The target was a DUF2147 domain-containing protein from Pseudovibrio.

Target sequence: MIRFLNASIKRLSIALSLFLLSYLHSFAGDPTGVWLRASGTSKIKITKCGEAYCGHLAWVKDPRNDIHNPDKSKRNRPLRGIQTVIDMKPDGENSWSGSLYNALDGKTYKGKMKLLSANKLSLKGCVLGGLICKGENWTRTQ

Starting minibinder: MKTMWDAVFKSVNILIKKSNKKEEFLKKANKLLKETLKKPGSPDALALDFKDKLFEYWSKSPDIPEEAKKEAIKEVAEVFKELPFEI

The two are predicted to dock like this:
């Protein structure tokens, strides 16, 4: 009885160690930081906003105003500083869902964000309930 | 020259032609179009908003063949892929 109990404890301890190690690897991803667009034309700064993540244009290669914004009172504001990554909430491991604002057309898309590695972030804008997506990978600069 | 409205209207025409309930579909589409055109926004943004809302209606409809649904989606996807995107 004691010998069987010791064997069961060792098996449970091994399982807990393997589970904990798996859990630690899963918990490593943090999307906060400054990210450079693949084309090199903009940077976003991602920060925590409540229980979600938000992102703002930190830099744009070609400074412009937010002229297509559906709110006419916002059309004279510069693109630098606007929020483009909106309320990205966890939807899986290193994965988030929220909204993305595209200043070129003034539309807010369903957004998907995924941390592919410590320094590589996927951002996608989607239409038709998520059936059609386009996006690119971003590289961490900070 | 091809606008997002061109793609959306072509997409809707494909669906109407293949629908078993053409008048019901057209009535729904016209109502949503009227509501959409009252909203502020760029022409491309309004076209996509109209299509997104109409998609909620027809995507699960048994009255439209799945091949027609795929063709209609493809028309919008082709223009969407070429839209400039700045995040």
């Amino acid at each position: 009885m004691i010998r069987f109990l010791n064997a069961s404890i060792k098996r449970l301890s091994i399982a807990l160690s393997l589970f904990l190690l798996s859990y630690l690897h899963s918990f490593a991803g943090d999307p906060t930081g400054v990210w450079l667009r693949a084309s090199g034309t903009s940077k976003i700064k991602i920060t925590k906003c409540g229980e979600a993540y938000c992102g703002h244009l930190a830099w744009v290669k070609d400074p412009r105003n937010d002229i297509h914004n559906p709110d006419k009172s916002k059309r004279n504001r510069p693109l630098r500083g606007i929020q483009t990554v909106i309320d990205m909430k966890p939807d899986g491991e290193n994965s988030w869902s929220g909204s993305l604002y595209n200043a070129l057309d003034g539309k807010t898309y369903k957004g998907k964000m995924k941390l592919l590695s410590a320094n590589k972030l996927s951002l996608k804008g989607c239409v038709l309930g998520g059936l059609i997506c386009k996006g690119e990978n971003w590289t961490r600069t900070q | 020259m091809k606008t997002m409205w061109d793609a959306v209207f072509k997409s809707v025409n494909i669906l109407i032609k293949k629908s078993n309930k053409k008048e019901e579909f057209l009535k729904k589409a016209n109502k949503l179009l009227k509501e959409t055109l009252k909203k502020p926004g760029s022409p491309d943004a309004l076209a996509l908003d109209f299509k997104d809302k109409l998609f909620e209606y027809w995507s699960k409809s048994p009255d439209i063949p799945e091949e027609a649904k795929k063709e209609a989606i493809k028309e919008v996807a082709e223009v969407f892929k070429e839209l400039p995107f700045e995040i």

Every structure and binding outcome here came from prediction, and none was measured.

The first step put tyrosine in place of the binder's Phe80 and histidine in place of Pro84. The predicted interface was worse than that of the parent sequence. Phe80 had lain against target Tyr109, Val127, Ile132, Cys133 and Lys134, and Pro84 against target Leu104. Both mutations brought polar groups to largely nonpolar contacts, but the variant could not be placed reliably, and neither could be blamed alone.

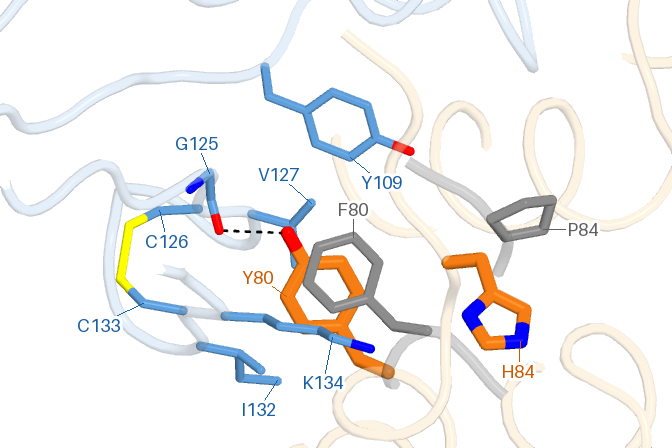
Tyrosine at 80 and histidine at 84, shown with target Tyr109, Val127 and Ile132; old side chains are gray, new ones orange and target residues blue. Here and below, any dashes link polar atoms that lie close in one sampled model; the discussion ignores those that don't recur across predictions.

The second step tried asparagine in place of Ser42, in a binder loop. The predicted outcome was a loss of affinity. The serine had hydrogen-bonded to the backbone of target Asp105. A longer amide may not have suited that geometry, though no dependable pose emerged to show it.

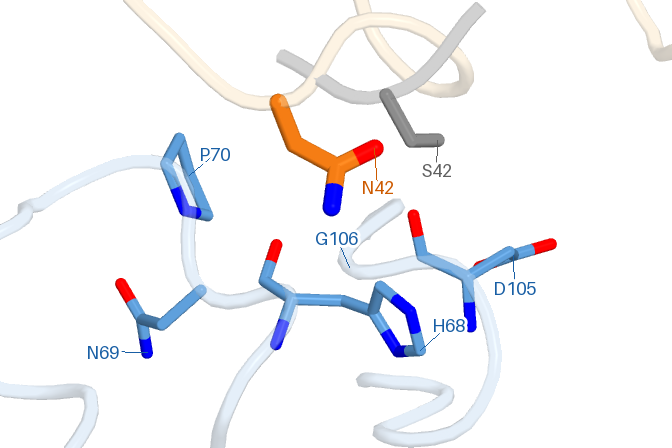
Asparagine at 42, overlaid on the parent's pose with target His68, Pro70 and Asp105.

In step three, serine in place of Ala77 appeared to impair predicted binding severely. This alanine in the binder's fourth helix had rested on target Ile132. The variant's position was uncertain, but a hydroxyl pressed against hydrocarbon would plausibly give up water without finding a new partner.

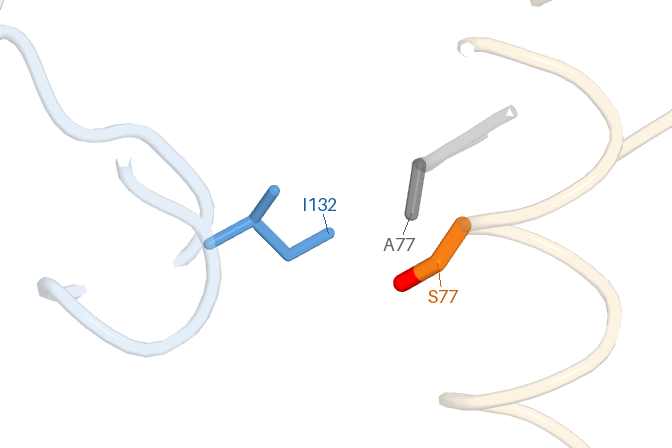
Serine at 77, overlaid on the parent's pose with target Ile132.

Step four, tyrosine in place of Phe85, probably bound far worse than the parent sequence in the model. Phe85, in the binder's tail, had nestled among target Asn102, Tyr109, Gly125 and Lys134, its backbone bonded to target Arg37. No trustworthy pose remained, suggesting that this site lacked room or a partner for one added hydroxyl.

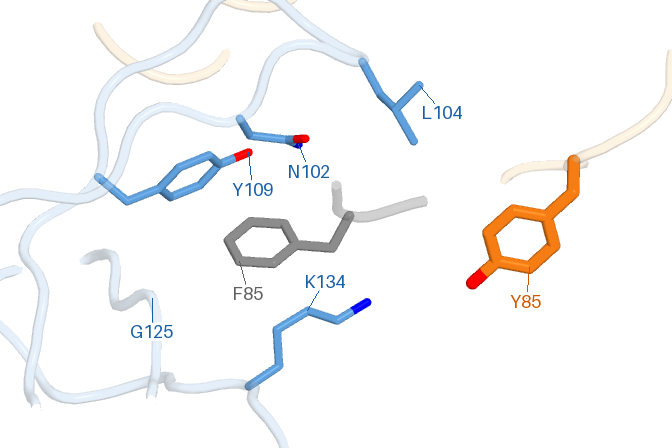
Tyrosine at 85, overlaid on the parent's pose with target Asn102, Tyr109, Gly125 and Lys134.

Step five combined arginine in place of Lys51, proline in place of Phe80 and arginine in place of Lys81. The modelled interface was likely worse than the parent's. Lys51 had touched target Leu128, and the backbone of Lys81 had bonded to target Lys134. Proline removed an aromatic ring and could have distorted the fourth helix, but with three mutations and no settled pose, the cause stayed open.

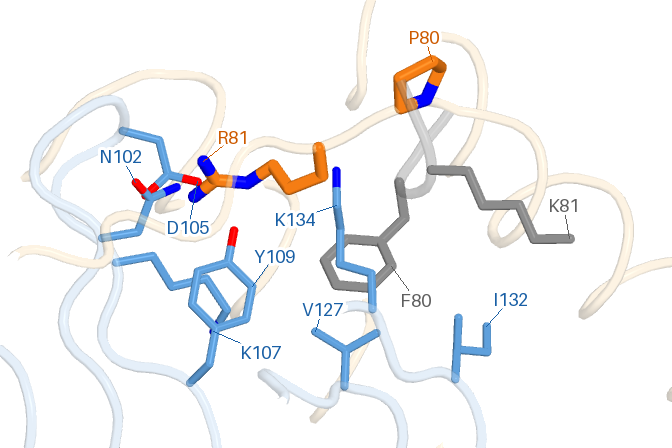
Proline at 80 and arginine at 81, overlaid on the parent's pose with target Tyr109, Ile132 and Lys134.

Step six brought methionine in place of Leu48, isoleucine in place of Pro84 and aspartate in place of Phe85. The prediction was a loss of affinity. Leu48 had leaned on target Lys107 and Tyr109. Putting a small, charged group into the site of Phe85's ring was a plausible cause, although it was not isolated and the complex could not be modelled with confidence.

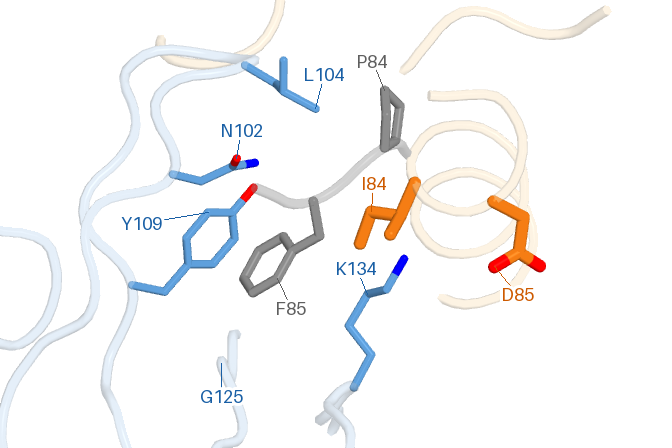
Aspartate at 85 and isoleucine at 84, overlaid on the parent's pose with target Asn102, Leu104 and Tyr109.

In step seven, asparagine in place of Ser42, tyrosine in place of Phe55 and valine in place of Leu83 appeared to improve predicted binding greatly. Tyr55, in the third helix, kept the ring's contacts with target Leu128 and Leu131 and added Gly129. Val83 preserved a backbone hydrogen bond to target Lys134, while Asn42 had no lasting contact. Binder Leu48 and Asp52 shifted from target Lys107 to Lys110. Since asparagine alone had fared worse, the gain probably came from the other mutations or the combination. All three entered the parent sequence.

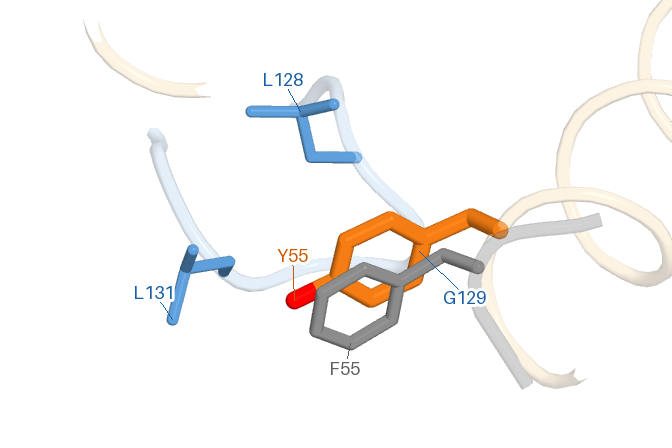
Tyrosine at 55 with target Leu128, Gly129 and Leu131, the old binder overlaid on the new pose.

Step eight, with glutamate in place of Asp44 and alanine in place of Glu86, was predicted to bind far worse than the parent sequence. Asp44 had only grazed the target, whereas Glu44 met target Lys107 and Thr108. Ala86 kept the contact with target Leu104 and gained a backbone bond to Asn102. Binder Met4 and Leu48 lost contacts with target lysines, but these changes hardly explained so large a drop.

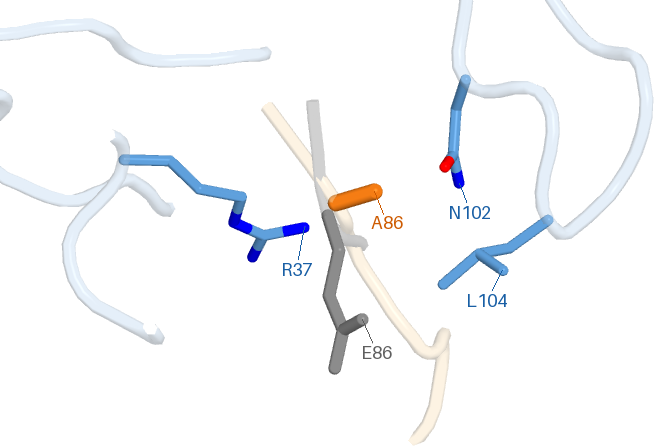
Alanine at 86 with target Arg37, Asn102 and Leu104.

Step nine put phenylalanine in place of Lys51, and the predicted interface was better than the parent's. The lysine no longer had a consistent partner, whereas the ring settled against target Leu128, a reasonable match of two hydrophobic groups. Binder Ala45 and Leu48 also returned to target Lys107. Phe51 was carried forward.

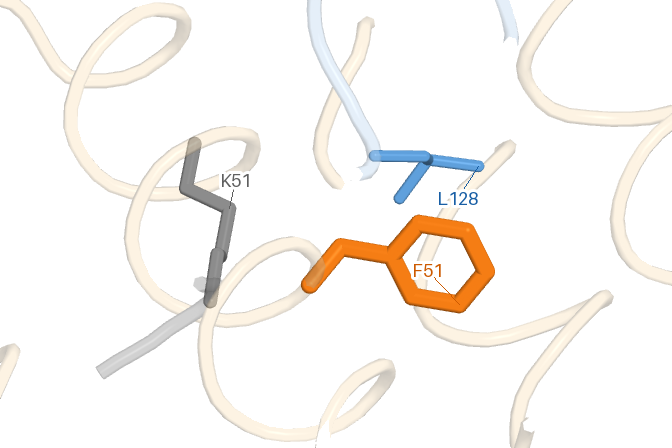
Phenylalanine at 51 with target Leu128, the old binder overlaid on the new pose.

Step ten paired valine in place of Ser11 with aspartate in place of Pro84. The predicted outcome was a gain of affinity. Position 11, in the first helix, made no persistent target contact either way. Asp84 retained proline's contacts with target Asn102 and Leu104 and added a salt bridge to Arg37, the likelier though unproven source of the gain. Binder Val76 now reached target Leu128 and Ile132, while Phe51 slipped off Leu128. Both mutations joined the parent sequence.

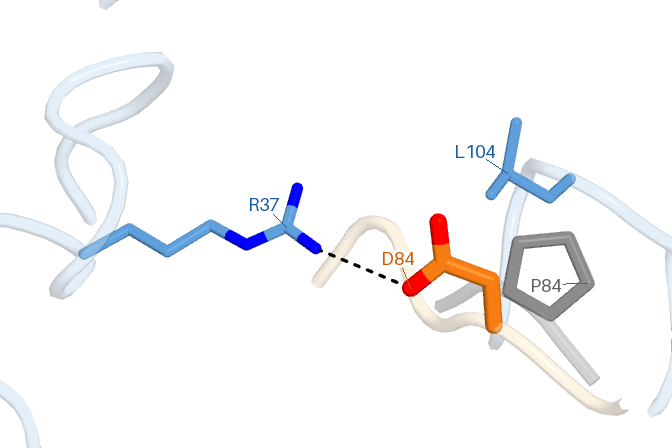
Aspartate at 84 with target Arg37 and Leu104.

In step eleven, methionine in place of Phe80 appeared to have little effect on predicted binding. It held on to target Val127 and Ile132 but gave up Tyr109, Cys133 and Lys134. A flexible hydrophobic chain covering those two aliphatic residues was perhaps enough. The parent sequence kept phenylalanine.

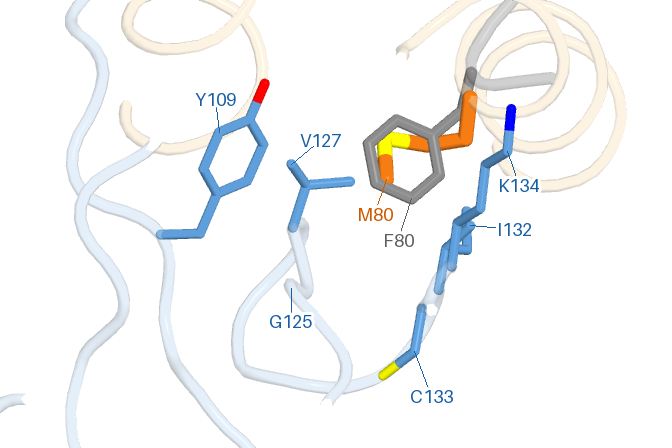
Methionine at 80 with target Tyr109, Val127 and Ile132.

Step twelve, tryptophan in place of Val76, was expected to bind about the same as the parent sequence. The bulky ring touched target Leu128 but lost Ile132. Binder Phe51 regained target Leu128, while binder Leu48 left target Tyr109, so gains and losses may have cancelled. Valine stayed.

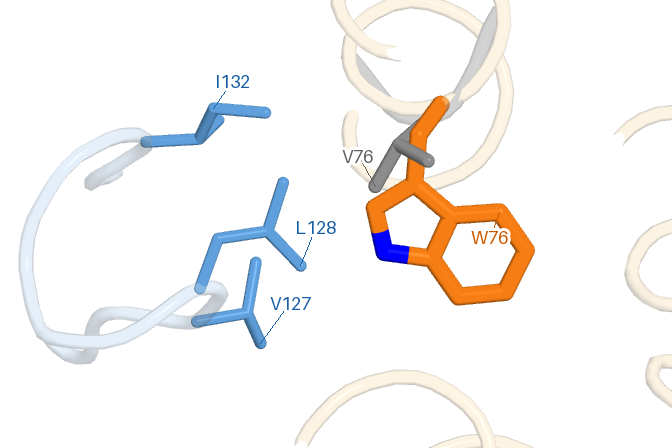
Tryptophan at 76 with target Val127, Leu128 and Ile132.

Step thirteen used tyrosine in place of Phe51 and lysine in place of Glu86. The modelled interface was likely worse than the parent's. Either ring at 51 only brushed target Leu128. Glu86, by this stage, had a salt bridge to target Arg64, backbone bonds to Asn102 and Ala103, and contact with Leu104; lysine exchanged them all for Ser39. Binder Ile87 also left target Thr84, Leu100 and Leu123. Reversing a charge near arginine probably displaced the tail.

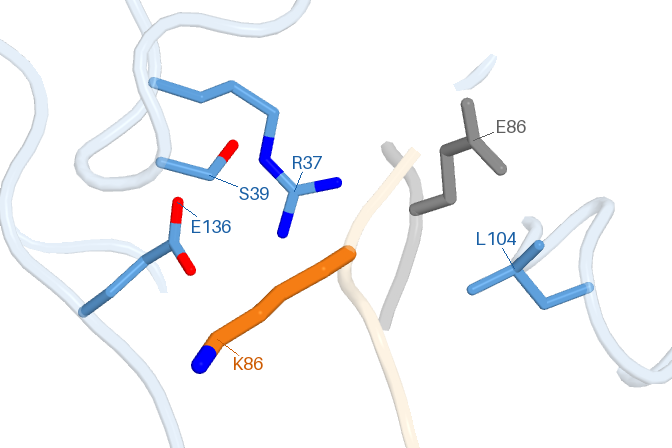
Lysine at 86 with target Arg37, Ser39 and Leu104, the old binder overlaid on the new pose.

Step fourteen set leucine in place of Asp49 and tryptophan in place of Phe80. The prediction was a large loss of affinity. Leu49 forfeited the salt bridge to target Lys107. Trp80 kept the old ring's contacts and added target Gly125 and Cys126, but binder Ala77 came off target Ile132. Lost charge pairing, crowding or both could have outweighed the extra contacts.

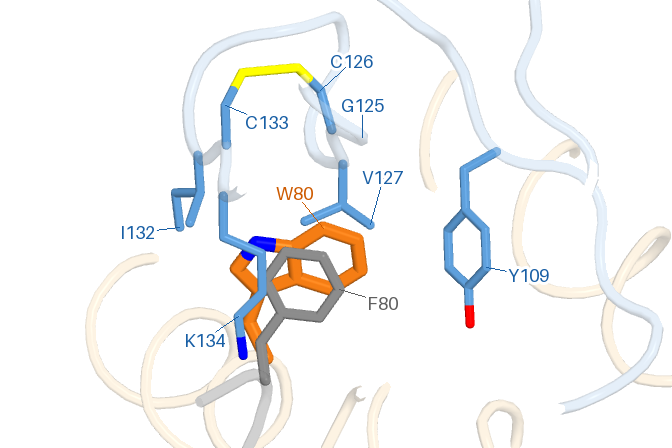
Tryptophan at 80 with target Tyr109, Gly125, Cys126 and Ile132.

In step fifteen, leucine in place of Ala7, leucine in place of Phe80 and valine in place of Asp84 appeared to impair predicted binding severely. Position 7 had no stable target contact before or after. Leu80 lost target Tyr109 and Val127, and Val84 could not pair with target Arg37. Binder Asp49 and Asp52 also lost their salt bridges to target Lys107, so the damage may have been shared between packing and charge.

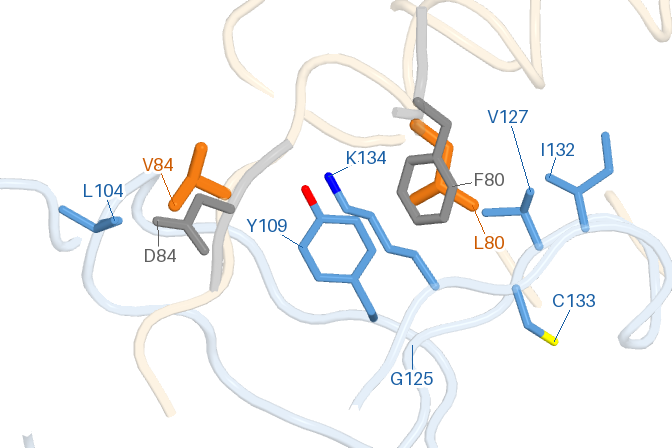
Leucine at 80 and valine at 84 with target Leu104, Tyr109 and Val127.

Step sixteen, with lysine in place of Ala45 and valine in place of Leu48, was predicted to bind far worse than the parent sequence. Both third-helix positions still touched target Lys107, but Lys45 set like charges together and the shorter Val48 no longer reached target Tyr109. Binder Tyr55 also lost target Leu131. Either mutation could have unseated the helix.

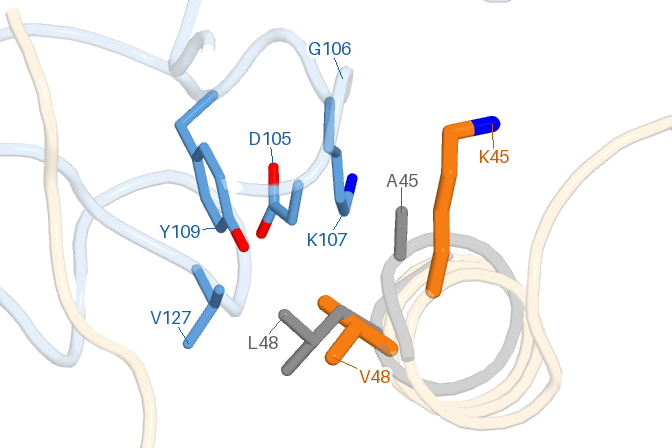
Valine at 48 and lysine at 45 with target Asp105, Lys107 and Tyr109.

The best design was the one from step ten, carrying Val11, Asn42, Phe51, Tyr55, Val83 and Asp84. It was predicted to bind far better than the start, with a confidently modelled interface.

Final sequence: MKTMWDAVFKVVNILIKKSNKKEEFLKKANKLLKETLKKPGNPDALALDFFDKLYEYWSKSPDIPEEAKKEAIKEVAEVFKEVDFEI

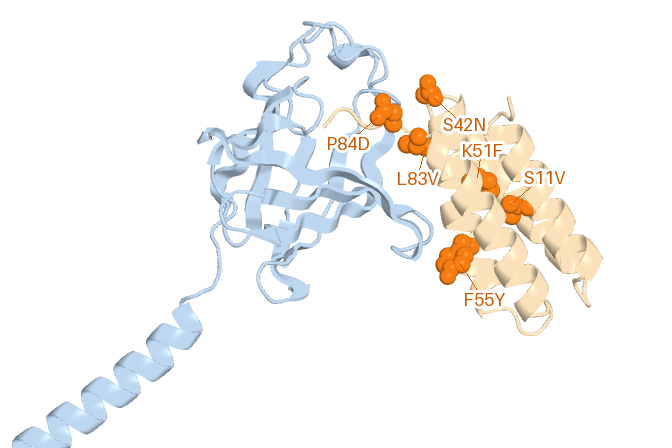
The final complex, with the target pale blue, the binder pale orange and side chains that differ from the start as orange spheres.

The predictions favored hydrophobic coverage of the target's Val127, Leu128, Leu131 and Ile132 by the binder's third and fourth helices. That meant tyrosine at 55, alanine at 77 and phenylalanine or methionine at 80, with valine or tryptophan tolerated at 76. Phenylalanine at 51 helped, although its own contact did not persist. Along the tail, the models favored Phe85 against target Tyr109 and Gly125, Ile87 against target Leu100 and Leu123, and backbone hydrogen bonds to target Arg37, Asn102 and Lys134.

Around this packing, the preferred design matched positive target residues with acids: Asp49 and Asp52 for Lys107, Asp84 for Arg37 and Glu86 for Arg64. The clearest things to avoid were added hydroxyls at 77 and 85, each very costly in the predictions on its own. Removing the acids at 49, 84 or 86, placing lysine at 45 and shortening Leu48 also looked unfavorable, though these were only tried alongside other mutations.